The starting design was a 115-residue nanobody (VHH) modelled against 7,8-dihydroneopterin aldolase from Clostridia, an enzyme of folate biosynthesis. Every structure and binding effect described here was predicted by computation, and none was measured.

Target sequence: MDRIKITGLRVFAYHGVLDREQEEGQPFVLDLILGVDLEKPCRTDQVEDTINYAEVCDVVRDAMTGCKYRLIERAAQEVASKLLRKYEDLEEVTVILKKPRAPIPADFEMVAVEITRRREGIHHA

Starting nanobody sequence: QLQLVESGGGLVQAGGSMRLSCAASRNIRDDGVGWHRQAPGKQRELVAKIQGGKTNYADSVKGRFTISRDNTKNTVYLQMNSLKVEDTAVYYCAAYDPFEEEEYWGQGTQVTVSS

Folding the sequences together gives this model.
């Protein structure tokens, strides 16, 4: 399966379990892996034949900033759901949502969730 | 590197209104952007801040000042209503990049409120 990857997408948002997280916000970083057949745009060289990754970044930003969730799992699910809903040709999406400033008393570089959703598993709305 | 340019300052009569603009050289939608002011002989103080659509105000300006952002123009505004002589100061735009953890300042714009 062909893939489009967007790596290191930066979004400031307010997700978190702690009141301070939801009040003050923090930086998040997302990687997105879009499973889509690219044969046509590879042949035609036409932008309308592919998924516009500038639009994808806007959709992801809107999903991350439109609500406050307690869990980054839930935020990642919202991102995946919106992408699959918007792009009919998108067969699969992997969302890696990174929380580099997790307020946990532990020595680590970051906490992240990685979820994969397929079109059939996302059609609940 | 981020450059910030303030505009809109000047002389205004007490009770009047004025809008300050802070134009940025790049997209600042994730930055914490604030207006600070420094009156002669006083310490610089935060007046208003916006980040991610969330706003905060100093008690001395609540209800009179409004901070807003136009991301299509990379610009942050400070609408100042019901101005008092005590609001006379140099107003500075500042931005904090939460990813690079760097702070940037404009050169300041003078606001003078006459009685």
């Amino acid at each position: 399966m062909d893939r489009i990857k967007i790596t290191g997408l930066r979004v400031f948002a307010y997700h978190g379990v702690l009141d301070r997280e939801q009040e003050e916000g923090q930086p998040f970083v997302l990687d997105l892996i879009l499973g889509v057949d690219l044969e046509k745009p590879c042949r035609t060289d036409q932008v309308e034949d592919t998924i516009n990754y500038a639009e994808v970044c806007d959709v992801v930003r809107d999903a991350m900033t439109g609500c406050k969730y307690r869990l980054i799992e839930r935020a990642a699910q919202e991102v995946a759901s919106k992408l699959l809903r918007k792009y009919e040709d998108l067969e699969e999406v992997t969302v890696i949502l990174k929380k580099p400033r997790a307020p946990i008393p532990a020595d680590f570089e970051m906490v992240a969730v990685e979820i994969t959703r397929r079109r059939e598993g996302i059609h609940h709305a | 590197q981020l450059q910030l340019v303030e505009s809109g300052g000047g002389l205004v009569q007490a009770g009047g209104s004025m809008r300050l603009s802070c134009a940025a050289s790049r997209n600042i939608r994730d930055d914490g952007v604030g207006w600070h002011r420094q009156a002669p002989g006083k310490q610089r103080e935060l007046v208003a801040k916006i980040q991610g659509g969330k706003t905060n105000y100093a008690d001395s300006v609540k209800g009179r000042f409004t901070i807003s952002r136009d991301n299509t123009k990379n610009t942050v505004y400070l609408q100042m209503n019901s101005l008092k002589v005590e609001d006379t100061a140099v107003y500075y735009c500042a931005a904090y990049d939460p990813f690079e953890e760097e702070e940037y300042w404009g050169q300041g714009t003078q606001v003078t409120v006459s009685s």

Residues are numbered sequentially along each chain, without an antibody scheme. All three CDRs met the target around the strand carrying its R10, V11 and F12. In CDR1, D30 lay against target V11 and F12, hydrogen-bonded to the F12 backbone and formed a salt bridge with R61, on a target helix. Binder R29 rested against that same arginine, bringing two positive charges together.

In CDR2, Q51 contacted target F12 and made a backbone hydrogen bond to target Y14, a loop residue. Binder K54 lay along target Y14 and E23, engaging both the carboxylate and the backbone of the latter. In CDR3, P98 touched target F12 and R101, and F99 sat against target R10, V11 and P27. Binder E100 and E101 formed salt bridges with target R10 and R101, respectively.

Each step made one substitution in the best design so far and was compared with that design.

## Step 1: G52->E

For G52->E in CDR2, the predicted outcome was a large loss of affinity. The glycine had only grazed target Y14, and the glutamate variant could not be placed on the target with confidence. Since little direct contact was given up, the cost probably came from the new side chain, which may have put a charge beside an aromatic surface with no partner to offset it. Glycine was retained.

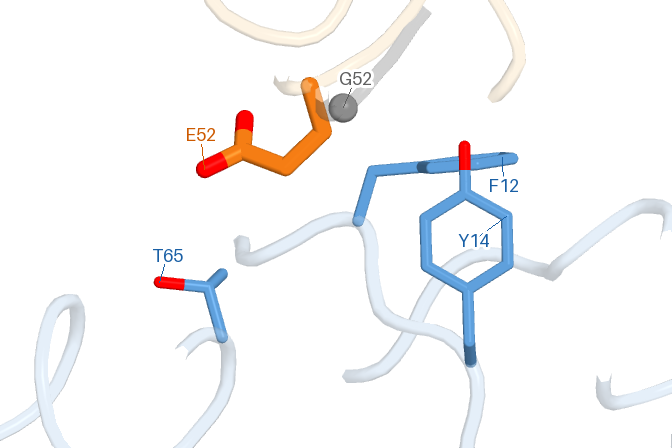
Binder G52->E with target F12, Y14 and T65, showing the old side chain in gray, the new one in orange and target residues in blue. Only one of the repeated predictions is pictured each time, with dashes for its possible hydrogen bonds; the discussion ignores those that don't recur across predictions.

## Step 2: P98->Y

The binder bearing P98->Y in CDR3 was predicted to engage the target far less tightly than the starting design. Proline had rested on target F12 and made a backbone hydrogen bond to target R101, whereas tyrosine yielded no reliable binding geometry. Proline both restricts a loop and offers a compact nonpolar surface, so a bulky, more flexible replacement may have disturbed both contacts. The substitution was discarded.

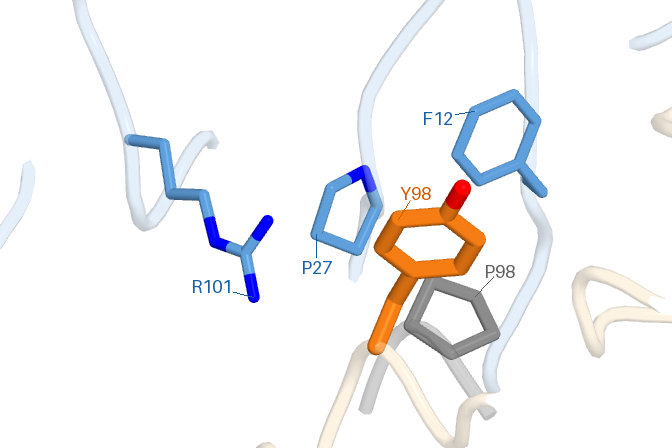
Binder P98->Y with target F12, P27 and R101.

## Step 3: G52->Y

In silico, G52->Y sharply lowered affinity for the target. The faint contact between glycine and target Y14 gave way to a complex too uncertain to interpret. Tyrosine can stack with other aromatic rings, but only where it has room and a suitable angle, and it may have been too large for this CDR2 site. The starting design remained the best so far.

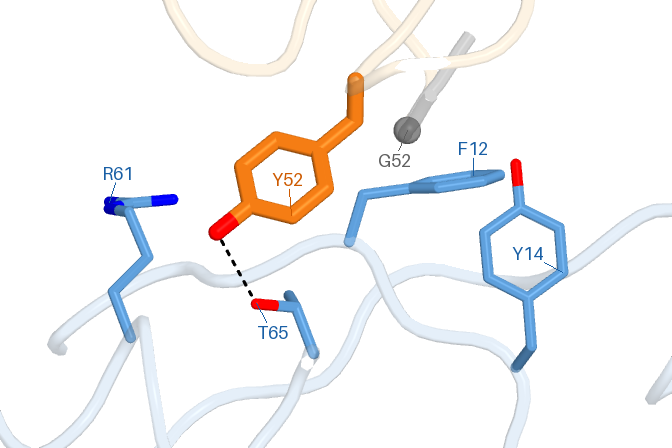
Binder G52->Y with target F12, Y14, R61 and T65.

## Step 4: E100->I

With E100->I on the binder, predicted binding was down relative to the starting design. This CDR3 glutamate had formed a salt bridge with target R10, which the hydrocarbon side chain of isoleucine cannot do. Loss of that charge pair was a plausible cause, although the variant had no dependable placement in which to check it. Glutamate was kept.

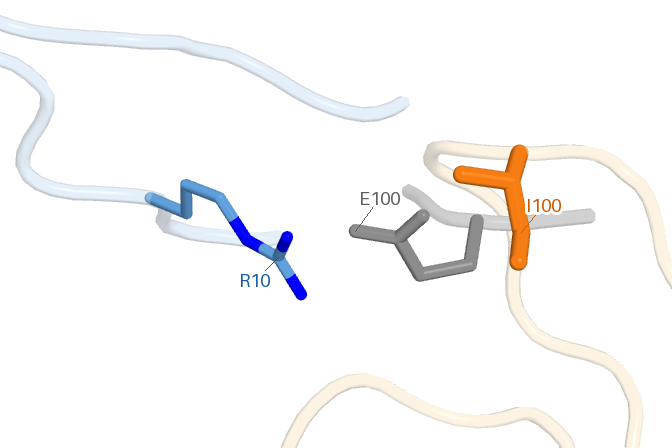
Binder E100->I with target R10.

## Step 5: D30->N

Introducing D30->N into CDR1 increased the binder's computed affinity. Aspartate had contacted target V11 and F12, hydrogen-bonded to the F12 backbone and paired with target R61. Asparagine gave up the salt bridge, preserved the other contacts and added a hydrogen bond to the backbone of target R10.

The two side chains are nearly identical in size, but an amide can donate hydrogen bonds as well as accept them. That probably suited the exposed backbone of the target strand well enough to outweigh the lost charge pair. D30->N was carried forward.

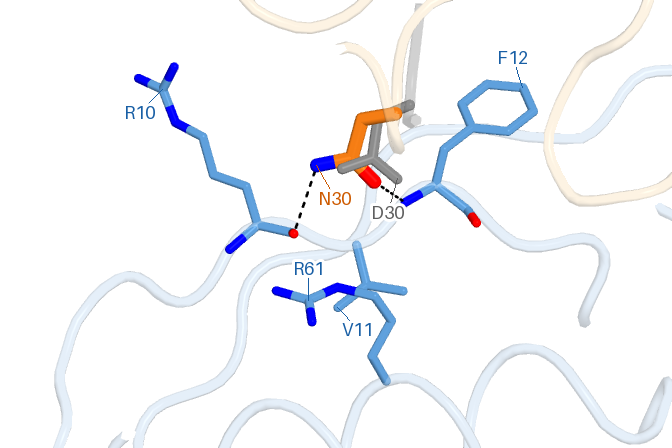
Binder D30->N with target R10, V11, F12 and R61.

## Step 6: Q51->F

The predicted result of Q51->F in CDR2 was a large loss of affinity relative to the N30 design. Glutamine had lain against target F12 and made a backbone hydrogen bond to target Y14. With phenylalanine, the binder found no well-defined position on the target. A rigid ring may have been harder to accommodate beside target F12 than the slender, flexible glutamine, which was retained.

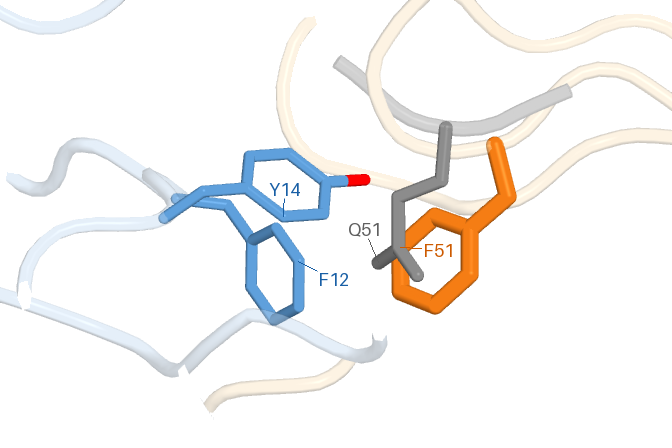
Binder Q51->F with target F12 and Y14.

## Step 7: N30->M

The binder carrying N30->M was modelled as engaging the target much less tightly than the best design so far. The CDR1 asparagine had hydrogen-bonded to the backbone of target R10 and F12 while touching V11 and F12, and no trustworthy complex emerged for its replacement. Methionine is longer and lacks the amide, so the result suggested that a short polar group mattered more here than added nonpolar surface. Asparagine stayed.

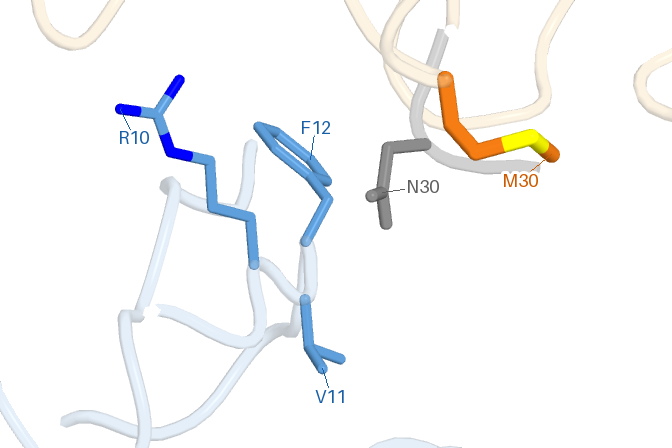
Binder N30->M with target R10, V11 and F12.

## Step 8: R29->W

In the calculation, R29->W in CDR1 raised affinity for the target. In the best design so far, the arginine had formed a salt bridge with target D58 but also pressed against the positively charged target R61. Tryptophan lost the salt bridge and kept the contact with R61.

The gain may have come from relieving charge repulsion, from offering the target arginine a broad aromatic face, or from both. R29->W was carried forward alongside D30->N.

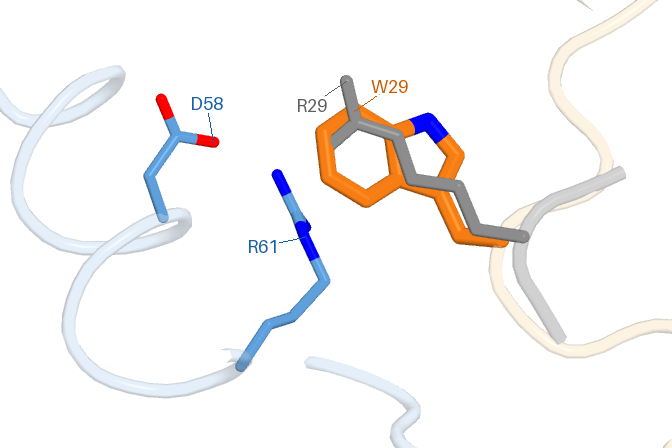
Binder R29->W with target D58 and R61.

## Step 9: G52->N

With G52->N on the binder, expected binding fell far below that of the W29/N30 design. The CDR2 glycine had by then been in light contact with both target Y14 and T65. The asparagine variant could not be positioned reliably, so its contacts offered no explanation. One possibility was that the amide had to shed water in a largely nonpolar space without gaining hydrogen bonds in return. The substitution was dropped.

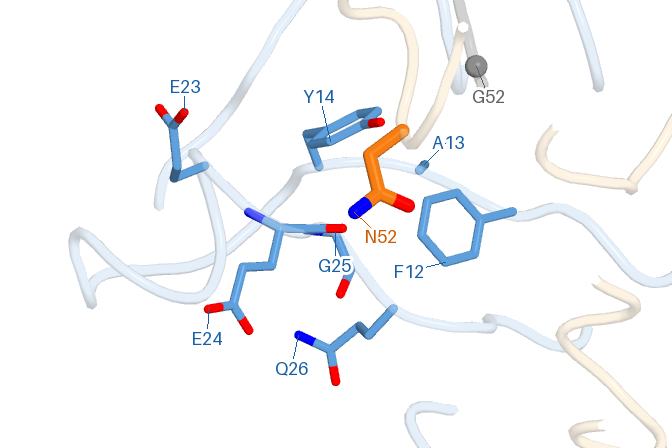
Binder G52->N laid onto the earlier design's pose, with target F12 to Y14 and E23 to Q26.

## Step 10: F99->E

For F99->E in CDR3, the prediction was a large loss of affinity. In the best design so far, the phenyl ring had spanned two target strands, touching R10 and V11 on one and P27 and F28 on the other. Glutamate left the binding arrangement unresolved. Although it could in principle pair with target R10, it was probably a poor substitute for a ring covering mostly nonpolar residues. Phenylalanine was kept.

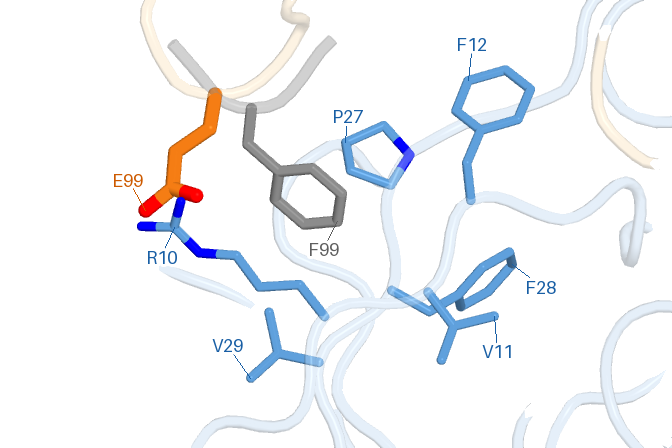
Binder F99->E laid onto the earlier design's pose, with target R10 to F12 and P27 to V29.

## Step 11: Q51->F in the W29 background

The binder bearing Q51->F, now together with W29 and N30, was predicted to engage the target less tightly than the best design so far. This time the complex could be interpreted. Phenylalanine still touched target F12, but the backbone hydrogen bond to target Y14 was gone, and binder K54 no longer lay against Y14 either. The ring appeared to have shifted CDR2 relative to that target loop, costing a contact beyond the substituted site. Glutamine was again retained.

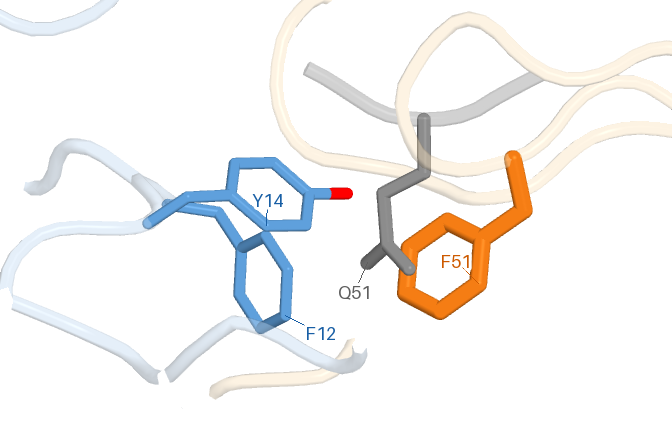
Binder Q51->F with target F12 and Y14.

## Step 12: F99->L

In silico, F99->L greatly lowered affinity for the target. Phenylalanine had contacted target R10, V11, P27 and F28, while the leucine variant had no credible placement. Leucine is also hydrophobic, but smaller and branched, which suggested that this CDR3 position depended on the reach or flatness of the ring as well as its nonpolar character. The substitution was not kept.

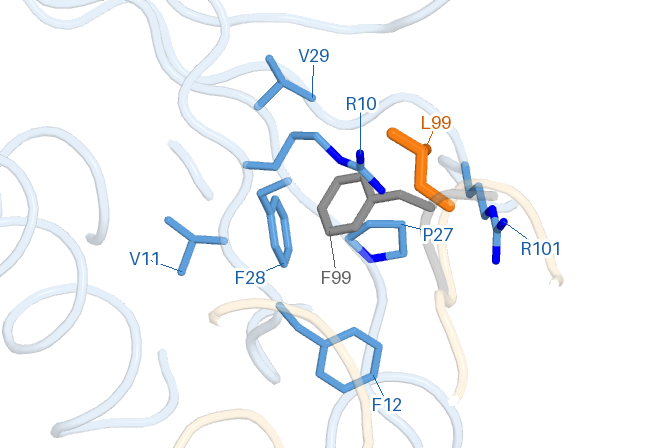
Binder F99->L with target R10 to F12, P27 to V29 and R101.

## Step 13: F99->W

With F99->W on the binder, computed binding was down against the best design so far. Tryptophan preserved the contacts with target R10, V11 and P27 but lost the one with F28, and the neighbouring binder E100 lost its salt bridge to target R10. An aromatic replacement thus seemed better tolerated than leucine or glutamate, though the larger indole probably sat differently and disturbed the adjacent charge pair. Phenylalanine remained in place.

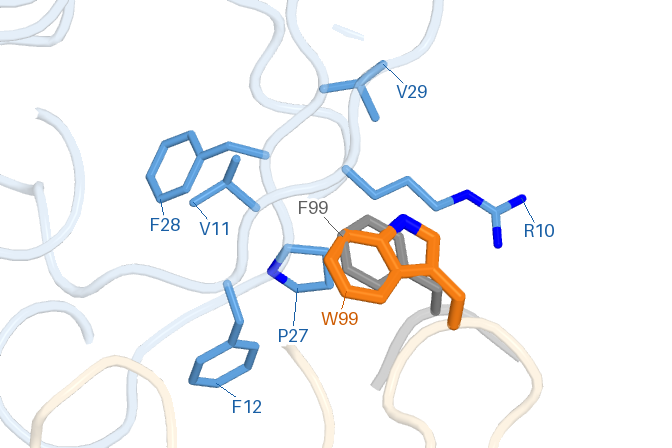
Binder F99->W with target R10 to F12 and P27 to V29.

## Step 14: F99->M

Introducing F99->M into CDR3 strongly decreased the binder's predicted affinity. No convincing complex replaced the one in which phenylalanine had covered target R10, V11, P27 and F28. Methionine can adapt to many hydrophobic sites, but its thin, flexible chain presumably could not reproduce the broad, rigid face of a ring. The best design so far was unchanged.

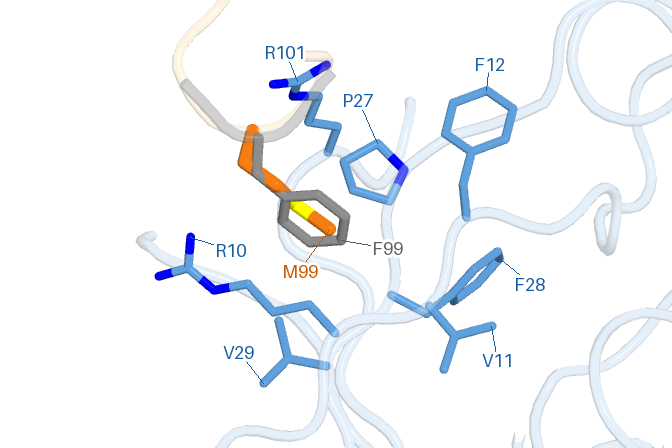
Binder F99->M with target R10 to F12, P27 to V29 and R101.

## Step 15: E100->D

The predicted outcome of E100->D in CDR3 was a loss of affinity. Both acids formed a salt bridge with target R10, so the contacts did not explain the difference. Aspartate is shorter by one methylene group and may have reached the arginine with less favorable geometry. Glutamate was retained.

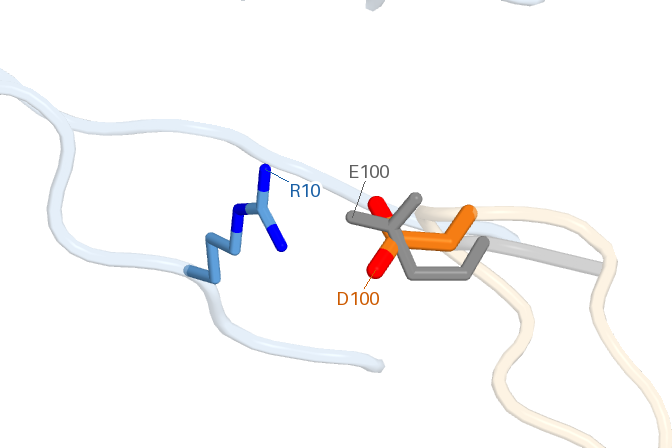
Binder E100->D with target R10.

## Step 16: G52->V

The binder bearing G52->V in CDR2 was predicted to engage the target more tightly than the best design so far. Where glycine had merely brushed target Y14 and T65, valine settled against both and also reached target F12. Its compact, nonpolar side chain appeared to fill a small gap among these residues. That reading also fitted the earlier losses at this position, since glutamate is charged, asparagine polar and tyrosine much larger. G52->V was kept.

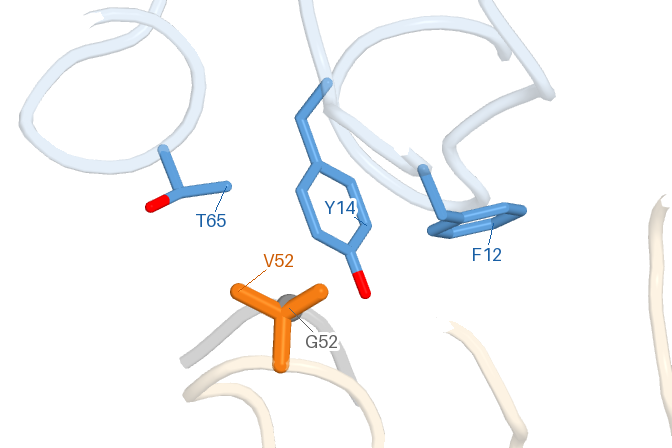
Binder G52->V with target F12, Y14 and T65.

## Final design and target preferences

The best design overall combined R29->W, D30->N and G52->V. Its interface was modelled with confidence, and its predicted binding was far better than that of the starting design.

Final nanobody sequence: QLQLVESGGGLVQAGGSMRLSCAASRNIWNDGVGWHRQAPGKQRELVAKIQVGKTNYADSVKGRFTISRDNTKNTVYLQMNSLKVEDTAVYYCAAYDPFEEEEYWGQGTQVTVSS

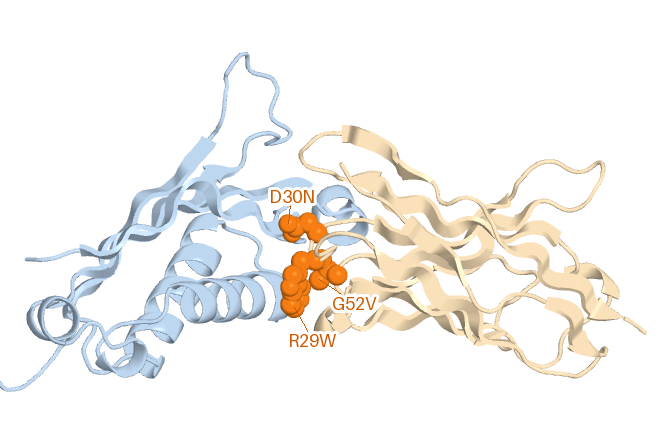
The whole final complex, with the target in pale blue, the binder in pale orange and the side chains that differ from the start as orange spheres.

The predictions favored a binder that surrounded target F12 and its strand with closely fitted side chains. In CDR1, they preferred a short amide at position 30, hydrogen-bonded to the target backbone, and a neutral aromatic at 29 against target R61, even though each cost a salt bridge. In CDR2, they favored glutamine at 51, with its backbone bond to target Y14, and a small branched hydrophobe at 52. In CDR3, they favored proline at 98, phenylalanine at 99 across the two target strands, and glutamate at 100 facing target R10. Binder K54 and E101 kept their salt bridges to target E23 and R101, but were never varied.

The predictions disfavored aromatic bulk at binder positions 51, 52 and 98, charged or polar groups at 52, and methionine at 30. They also argued against removing or shortening the acid at 100, and against either a nonaromatic side chain or a larger ring at 99.